Biochemist: The target is a cyclic nucleotide-binding domain protein from Alteromonadales: MTVLSAFTPQSATELAIKPLWQYLLSLGAKPAALTPLLTQARILEPQPNELLLSQGEQQTSAYYVVDGIVRACHYAQEGTERCKEFYFEGELCFLYISWLKQEVAPYQLEAVTRCKLVQMPLSILDDAGMQGVQLALLKQQLLYKEQKEAFLLLNTPEQRYLYLLEHFPLWVARLTHAQLANYIGITAISLSRIRKRLQDSR

The starting nanobody, numbered sequentially, is: QVQLVESGGGLVRTGGSLRLSCAASGSIFSNYPVKWYRQAPGLQREWIATIYPSGSTSYASSVEGRFTGSRENEETVYLYLNNLEPEDTAVYYCEVWIKSEFESYWGQGTQVTVSS

Computed backbone of the complex, before any changes:
């Protein structure tokens, strides 16, 4: 812990980016590689539904979620929404497929709630002192996707919803019925039936 | 790997106050929200509060206005329980969910008993 004294805030700007700075250090960033954040990071406070990244645009930034929820969604030409992921407090939000393949965003990123975010240039990850961070981010993403896939395969719809109630009541309170259903891989109708059944048996 | 320990429980009279602590084995509270739950005998575990890394807080309606959470540092959070009533009697737990592991880590709990 005392080794982390390499970052001691000296200004209001440094204090505001501290959560992102500490997060990147925890993933193995070299302190010198983080220096660009002092001049290049921005604090954003988007309102619900404000866009951070448009579908079809080049991704140039990542967003650390200090408070609020961000989501990644695809909007088809007919207006159909398919939400692929939600990002909560403590997460660095960006699209991995766009980063890895160097392709335009296949999803948009938008605020679900009022948020407080620290925006950083994604190119900061390219620094040699950030190789540990890149590895940690990829490892975390792979483990998450593997475990969520197992969660969806091994649990019934009711078991999935009960898990959310027990462990993530704020997600249940902060997301729409449709968003919750989408996150646990069921239809909104199925979720409505599950919620009704659990309420009646209580 | 991640270890959480609650403390500060005890016996208190109706109307009394207690301060609960949740201590982590590492500096995880700088990156992860800490949730407080309680479980009374024979009842389901109930979420009661969340303390975010920013210091922001959210509360269940059953405790809002009486309970206050705060983050002391990267390893410790507090939950202040005020105007306690007999129905607040429960084992109180802190919990952190780590998305990259898809795993919850819980403490062992601290008993709060409110006598009339």
């Amino acid at each position: 812990m005392t080794v982390l004294s390499a970052f001691t805030p000296q200004s209001a700007t440094e204090l505001a980016i501290k959560p992102l700075w500490q997060y990147l250090l925890s993933l193995g960033a070299k302190p010198a590689a983080l220096t660009p954040l002092l001049t290049q990071a921005r604090i954003l406070e988007p309102q619900p539904n404000e866009l951070l990244l448009s579908q079809g645009e080049q991704q140039t930034s990542a967003y650390y979620v200090v408070d609020g929820i961000v989501r990644a969604c695809h909007y088809a030409q007919e207006g159909t929404e398919r939400c692929k992921e939600f990002y909560f407090e403590g997460e660095l939000c960006f699209l991995y497929i766009s980063w890895l393949k160097q392709e335009v965003a296949p999803y948009q990123l938008e605020a679900v709630t009022r948020c407080k975010l620290v925006q950083m240039p994604l190119s900061i990850l390219d620094d040699a002192g950030m190789q540990g961070v890149q590895l940690a981010l990829l490892k975390q993403q792979l483990l998450y996707k593997e475990q969520k896939e197992a969660f969806l395969l091994l649990n019934t719809p009711e078991q999935r919803y009960l898990y959310l109630l027990e462990h993530f009541p704020l997600w249940v309170a902060r997301l729409t019925h449709a968003q919750l259903a989408n996150y646990i891989g069921i239809t909104a109708i199925s979720l409505s039936r599950i919620r009704k059944r659990l309420q009646d048996s209580r | 790997q991640v270890q959480l320990v609650e403390s500060g429980g005890g016996l208190v009279r109706t109307g009394g106050s207690l301060r609960l602590s949740c201590a982590a084995s590492g500096s995880i509270f700088s990156n992860y929200p800490v949730k407080w739950y309680r479980q009374a005998p024979g009842l389901q575990r109930e979420w009661i509060a969340t303390i975010y890394p920013s210091g922001s807080t959210s509360y269940a309606s059953s405790v809002e206005g009486r309970f206050t959470g705060s983050r002391e540092n990267e390893e410790t959070v507090y939950l202040y329980l005020n105007n306690l009533e007999p129905e607040d009697t429960a084992v109180y737990y802190c919990e952190v969910w780590i998305k990259s592991e898809f795993e919850s880590y819980w403490g062992q709990g601290t008993q709060v008993t409110v006598s009339s």

Structural biologist: All structures and binding outcomes here are computed predictions, not measurements.

Biochemist: Does N31I leave binding intact?

Structural biologist: Yes, predicted binding is essentially untouched. In CDR1, N31 rests against target Y23 and hydrogen-bonds to Y64. Isoleucine's side chain cannot make that bond, which suggests it is dispensable, though the variant's placement is uncertain. The starting design remains the running best.

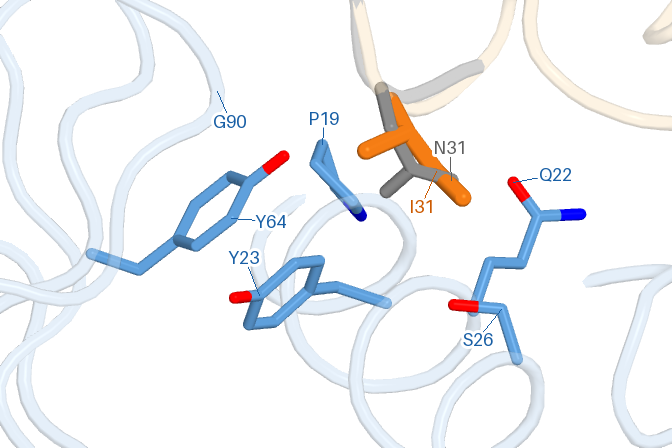
N31I near target Y23 and Y64, with the old side chain gray, the new one orange and target residues blue. Only one of the repeated predictions is pictured each time, with dashes for its possible hydrogen bonds; some don't hold up in repeat predictions, and the text doesn't count them.

Biochemist: Say we engineer in S30H/K35V/F102I. Gain, loss, or no real change?

Structural biologist: A predicted loss. Binder S30 only grazes the target, but K35 hydrogen-bonds to target H167's backbone, and F102 in CDR3 nestles against target Y144, Q147, K148 and F151. Losing the amine or the ring could hurt, but no reliable complex shows which.

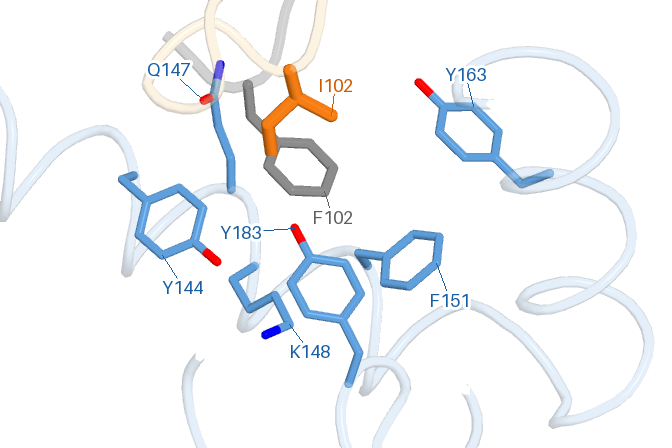
F102I beside target Y144, Q147, K148 and F151.

Biochemist: After S58M/K99Y, how well does it bind?

Structural biologist: Less well, the prediction says. Binder S58 is peripheral, whereas K99 forms salt bridges with target E85 and E91 and hydrogen-bonds to F86's backbone. Tyrosine lacks the charge this acidic site invites, a likely explanation, though the paired change and uncertain geometry leave doubt.

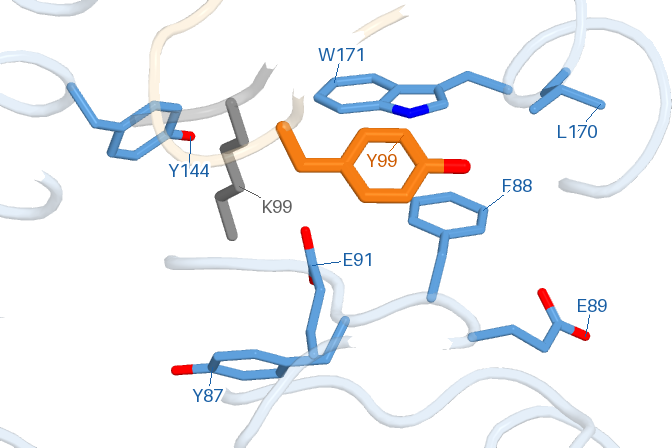
K99Y near target E91, Y144 and W171.

Biochemist: Would W97F outcompete the running best?

Structural biologist: No, it is expected to lose. W97 in CDR3 lies against target F168 and W171. Phenylalanine stays aromatic but may fit them poorly; its position is unresolved.

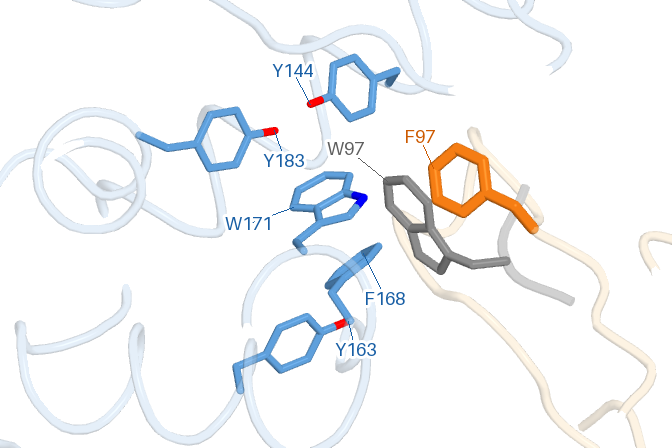
W97F beside target F168 and W171.

Biochemist: Does N31V preserve binding?

Structural biologist: Yes, predicted binding holds about level. There is no dependable structure, but the side-chain bond to target Y64 again looks expendable. Nothing is carried forward.

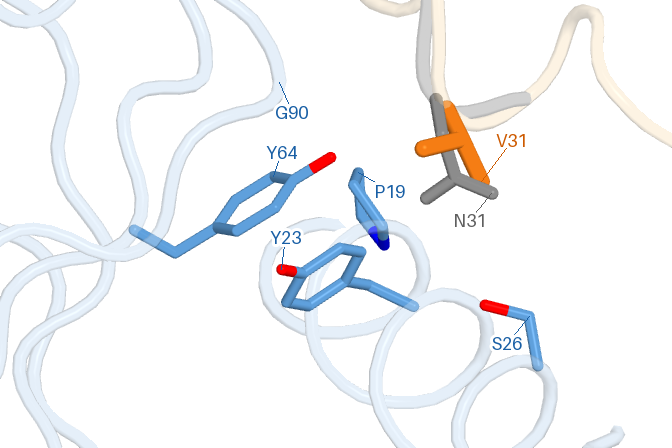
N31V near target Y23 and Y64.

Biochemist: Say we introduce N31I/W97L. Gain, loss, or no real change?

Structural biologist: A predicted gain, and both are kept. Binder I31 still meets target Y23 and bonds to Y64 through its backbone. L97 retains the contacts with target F168 and W171, while binder K99 now reaches W171 and K35 trades its H167 bond for packing against L170. Since N31I alone is neutral, the smaller leucine may be letting the surfaces settle together.

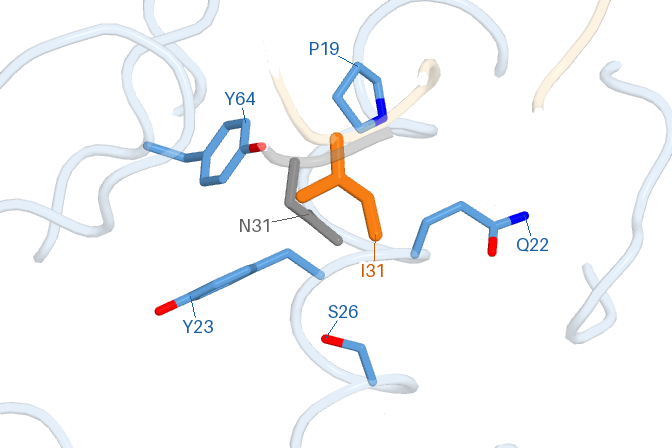
N31I beside target Y23 and Y64.

Biochemist: How well does it bind after P53S/F102Y?

Structural biologist: Probably less well, by prediction. Binder P53 just brushes target P19, while F102 now sits among target Y144, F151, Y163 and F168. A hydroxyl may be unwelcome in that aromatic pocket, or losing proline may loosen CDR2; the modelling cannot settle this.

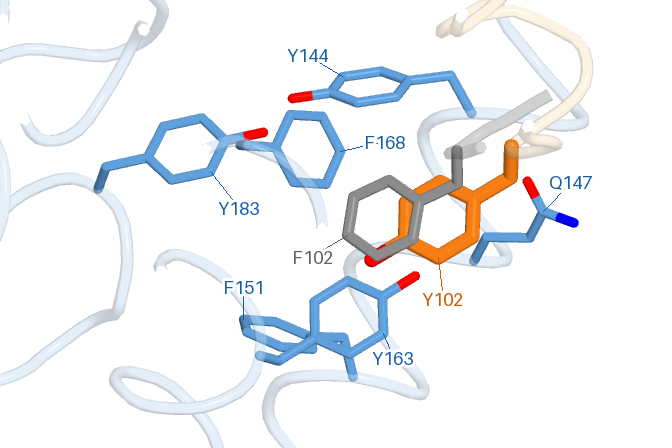
F102Y among target Y144, F151, Y163 and F168.

Biochemist: Would Y32R/Y52F outcompete the running best?

Structural biologist: No, it is predicted to lose badly. Binder Y32 has no lasting target contact, and Y52 in CDR2 leans on target E89. Removing a hydroxyl beside an acid could cost something, but with no trustworthy new arrangement, the contacts don't explain so large a drop.

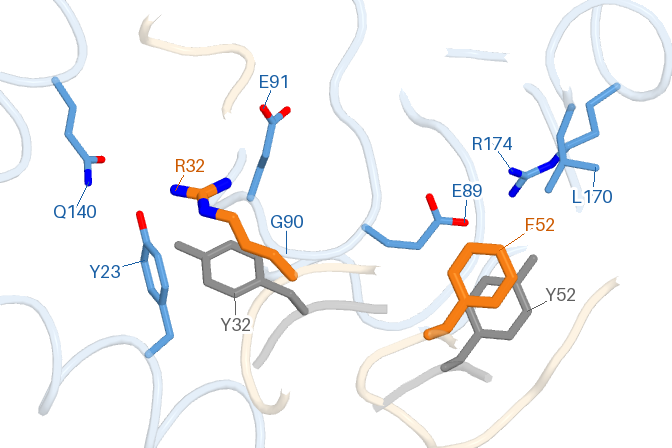
Y52F and Y32R with target Y23, E89 and R174.

Biochemist: Does S30Y/Y32F/E101G leave binding intact?

Structural biologist: No, it severely impairs predicted binding. Binder S30 skims target P19 and Q22, E101 skims Q147, and Y32 makes no stable contact. Glycine might slacken CDR3, or tyrosine crowd the rim, but the variant cannot be placed reliably.

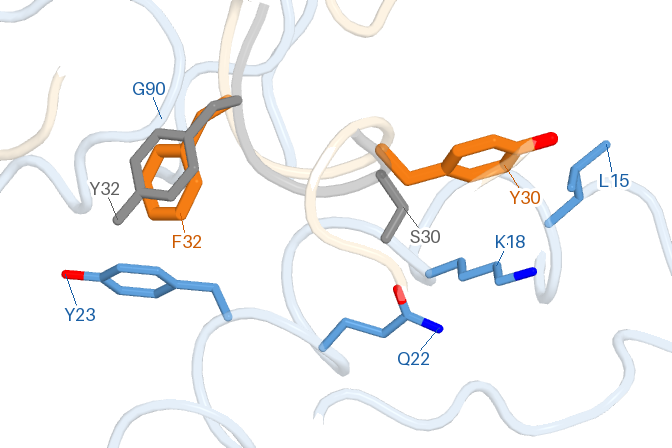
S30Y and Y32F near target K18, Q22 and Y23.

Biochemist: Suppose we make Y52K/L97I/E103Q. Gain, loss, or no real change?

Structural biologist: A computed gain, so all three carry forward. Binder K52 forms a salt bridge with target D67, where tyrosine only lay against E89. I97 still meets target F168 and W171, and Q103 remains marginal. Binder S100 loses its bond to target Q147 but gains one to Y144's backbone. The charge pairing is an attractive explanation, though it is not isolated.

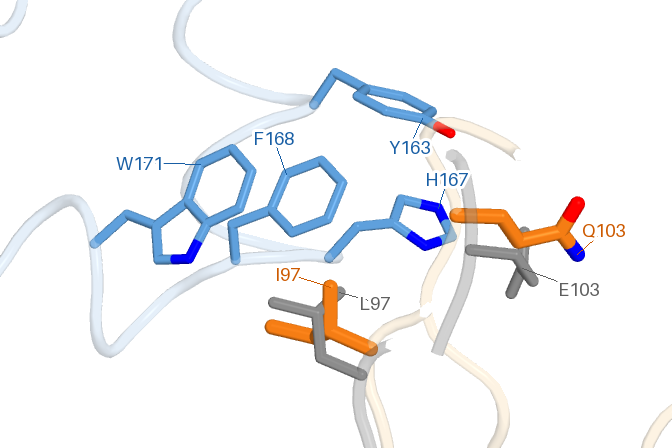
L97I and E103Q near target Y163, H167, F168 and W171.

Biochemist: After Y32N, how well does it bind?

Structural biologist: Better than before, as modelled, making this the running best. Binder Y32 now grazes target Q140, whereas asparagine touches nothing consistently. Binder S30 leaves target Q22, and R71 is no longer close to the similarly charged target K18, so the benefit may be indirect.

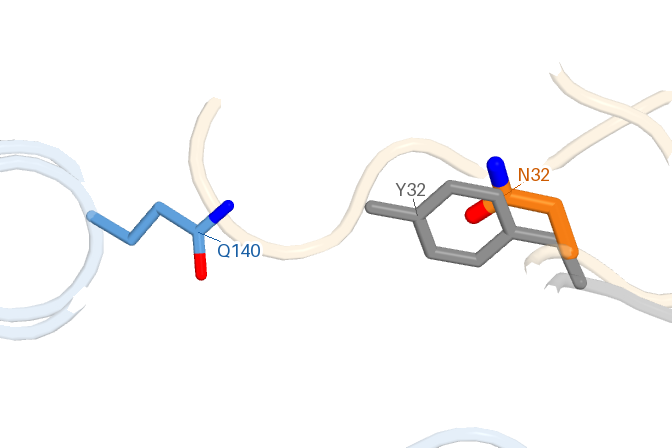
Y32N near target Q140.

Biochemist: Would F102W outcompete the running best?

Structural biologist: No, it is expected to lose by a wide margin. Binder F102 is surrounded by target Y144, K148, F151, Y163, F168 and Y183. Tryptophan yields no convincing complex, perhaps because its larger ring system overfills the pocket.

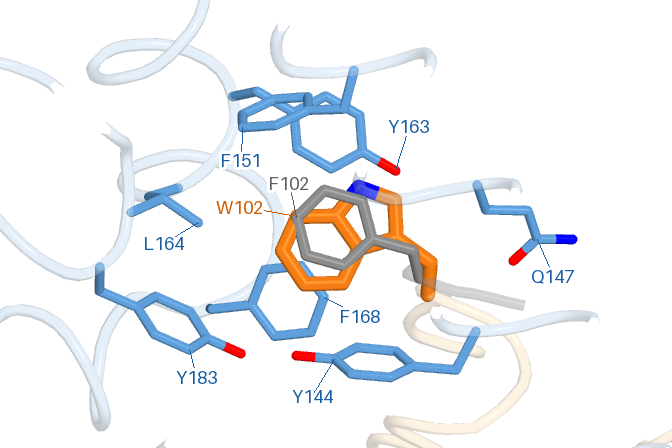
F102W among target Y144, F151, Y163, F168 and Y183.

Biochemist: Does K35M/P53K/I97Y leave binding intact?

Structural biologist: No, predicted binding weakens. Binder M35 keeps target L170, K53 gains a hydrogen bond to Y64, and Y97 still contacts F168 and W171. But binder P33 loses target E89, and K99 loses W171. A ring at 97 may crowd K99, though any of the replacements could contribute.

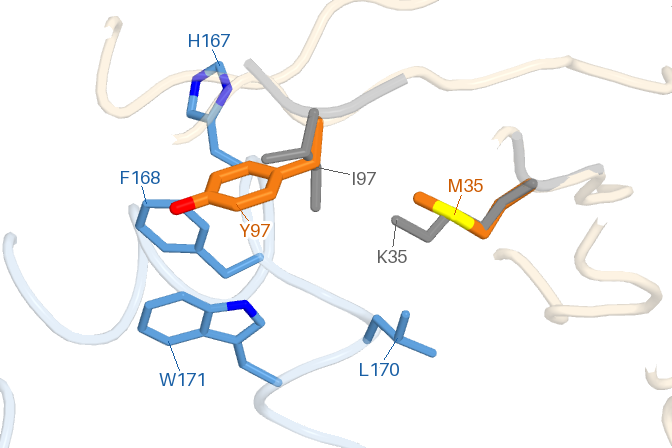
I97Y and K35M near target F168, L170 and W171.

Biochemist: Say we build I97F/S100Y/Q103E. Gain, loss, or no real change?

Structural biologist: A large predicted loss. Binder F97 shifts from target W171 toward H167, Y100 keeps serine's contacts, and E103 stays peripheral. Binder K52 gains a salt bridge to target E89 but nears the positive R174, and S104 loses its bond to H167's backbone. This fits the earlier trouble with phenylalanine at 97 without singling it out.

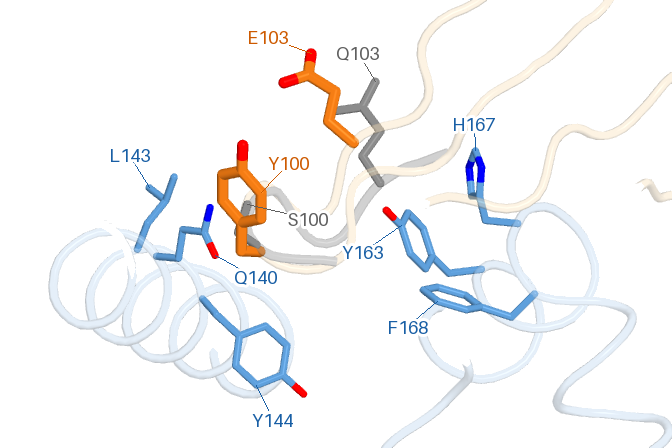
S100Y and Q103E near target Q140, Y144, Y163 and H167.

Biochemist: And after I97L, how well does it bind?

Structural biologist: Far better, by prediction, and it is kept. Both side chains contact target F168 and W171, but with leucine, binder S100 and F102 regain target Q147, and Q103 settles against H167. Leucine branches farther from the backbone, which may seat CDR3 better. That suggests the earlier Y52K/L97I/E103Q gain comes despite its isoleucine.

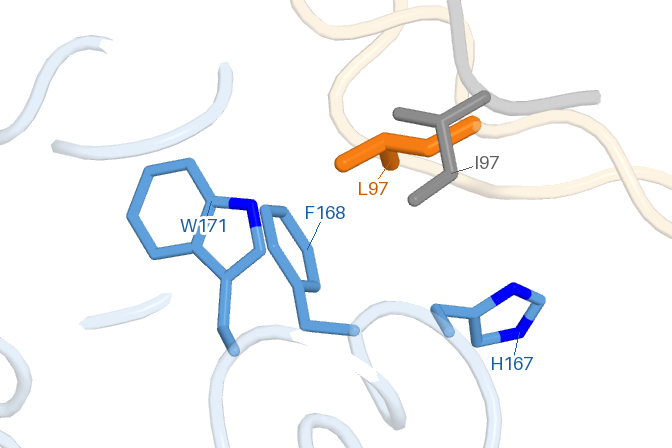
I97L beside target H167, F168 and W171.

Biochemist: Which design is best overall?

Structural biologist: N31I/Y32N/Y52K/W97L/E103Q, with a confidently modelled interface and far better predicted binding than the start: QVQLVESGGGLVRTGGSLRLSCAASGSIFSINPVKWYRQAPGLQREWIATIKPSGSTSYASSVEGRFTGSRENEETVYLYLNNLEPEDTAVYYCEVLIKSEFQSYWGQGTQVTVSS

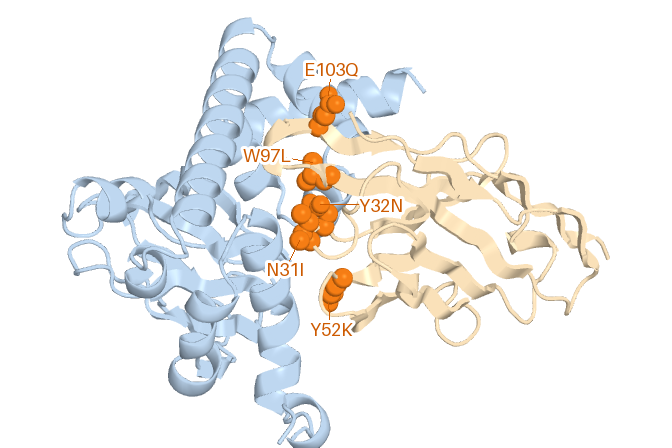
The final complex, with the target pale blue, the binder pale orange and side chains differing from the start as orange spheres.

Biochemist: What does this target want from a binder?

Structural biologist: The predictions favor an interface centered on CDR3: leucine at 97 against target F168 and W171, lysine at 99 pairing with target E85 and E91, and phenylalanine at 102 in the aromatic pocket. Binder S100 hydrogen-bonds to target Y144 and Q147, and S104 to E166 and H167, while framework Y37, W47 and W106 cover target P169 and L170.

Around that core, they favor a small polar asparagine at 32 and, less certainly, lysine at 52 facing target D67. Position 31 tolerates asparagine, valine or isoleucine. They argue against aromatic rings or isoleucine at 97 and tryptophan at 102 and, from combined replacements only, against other changes at 102 or removing the charge at 99.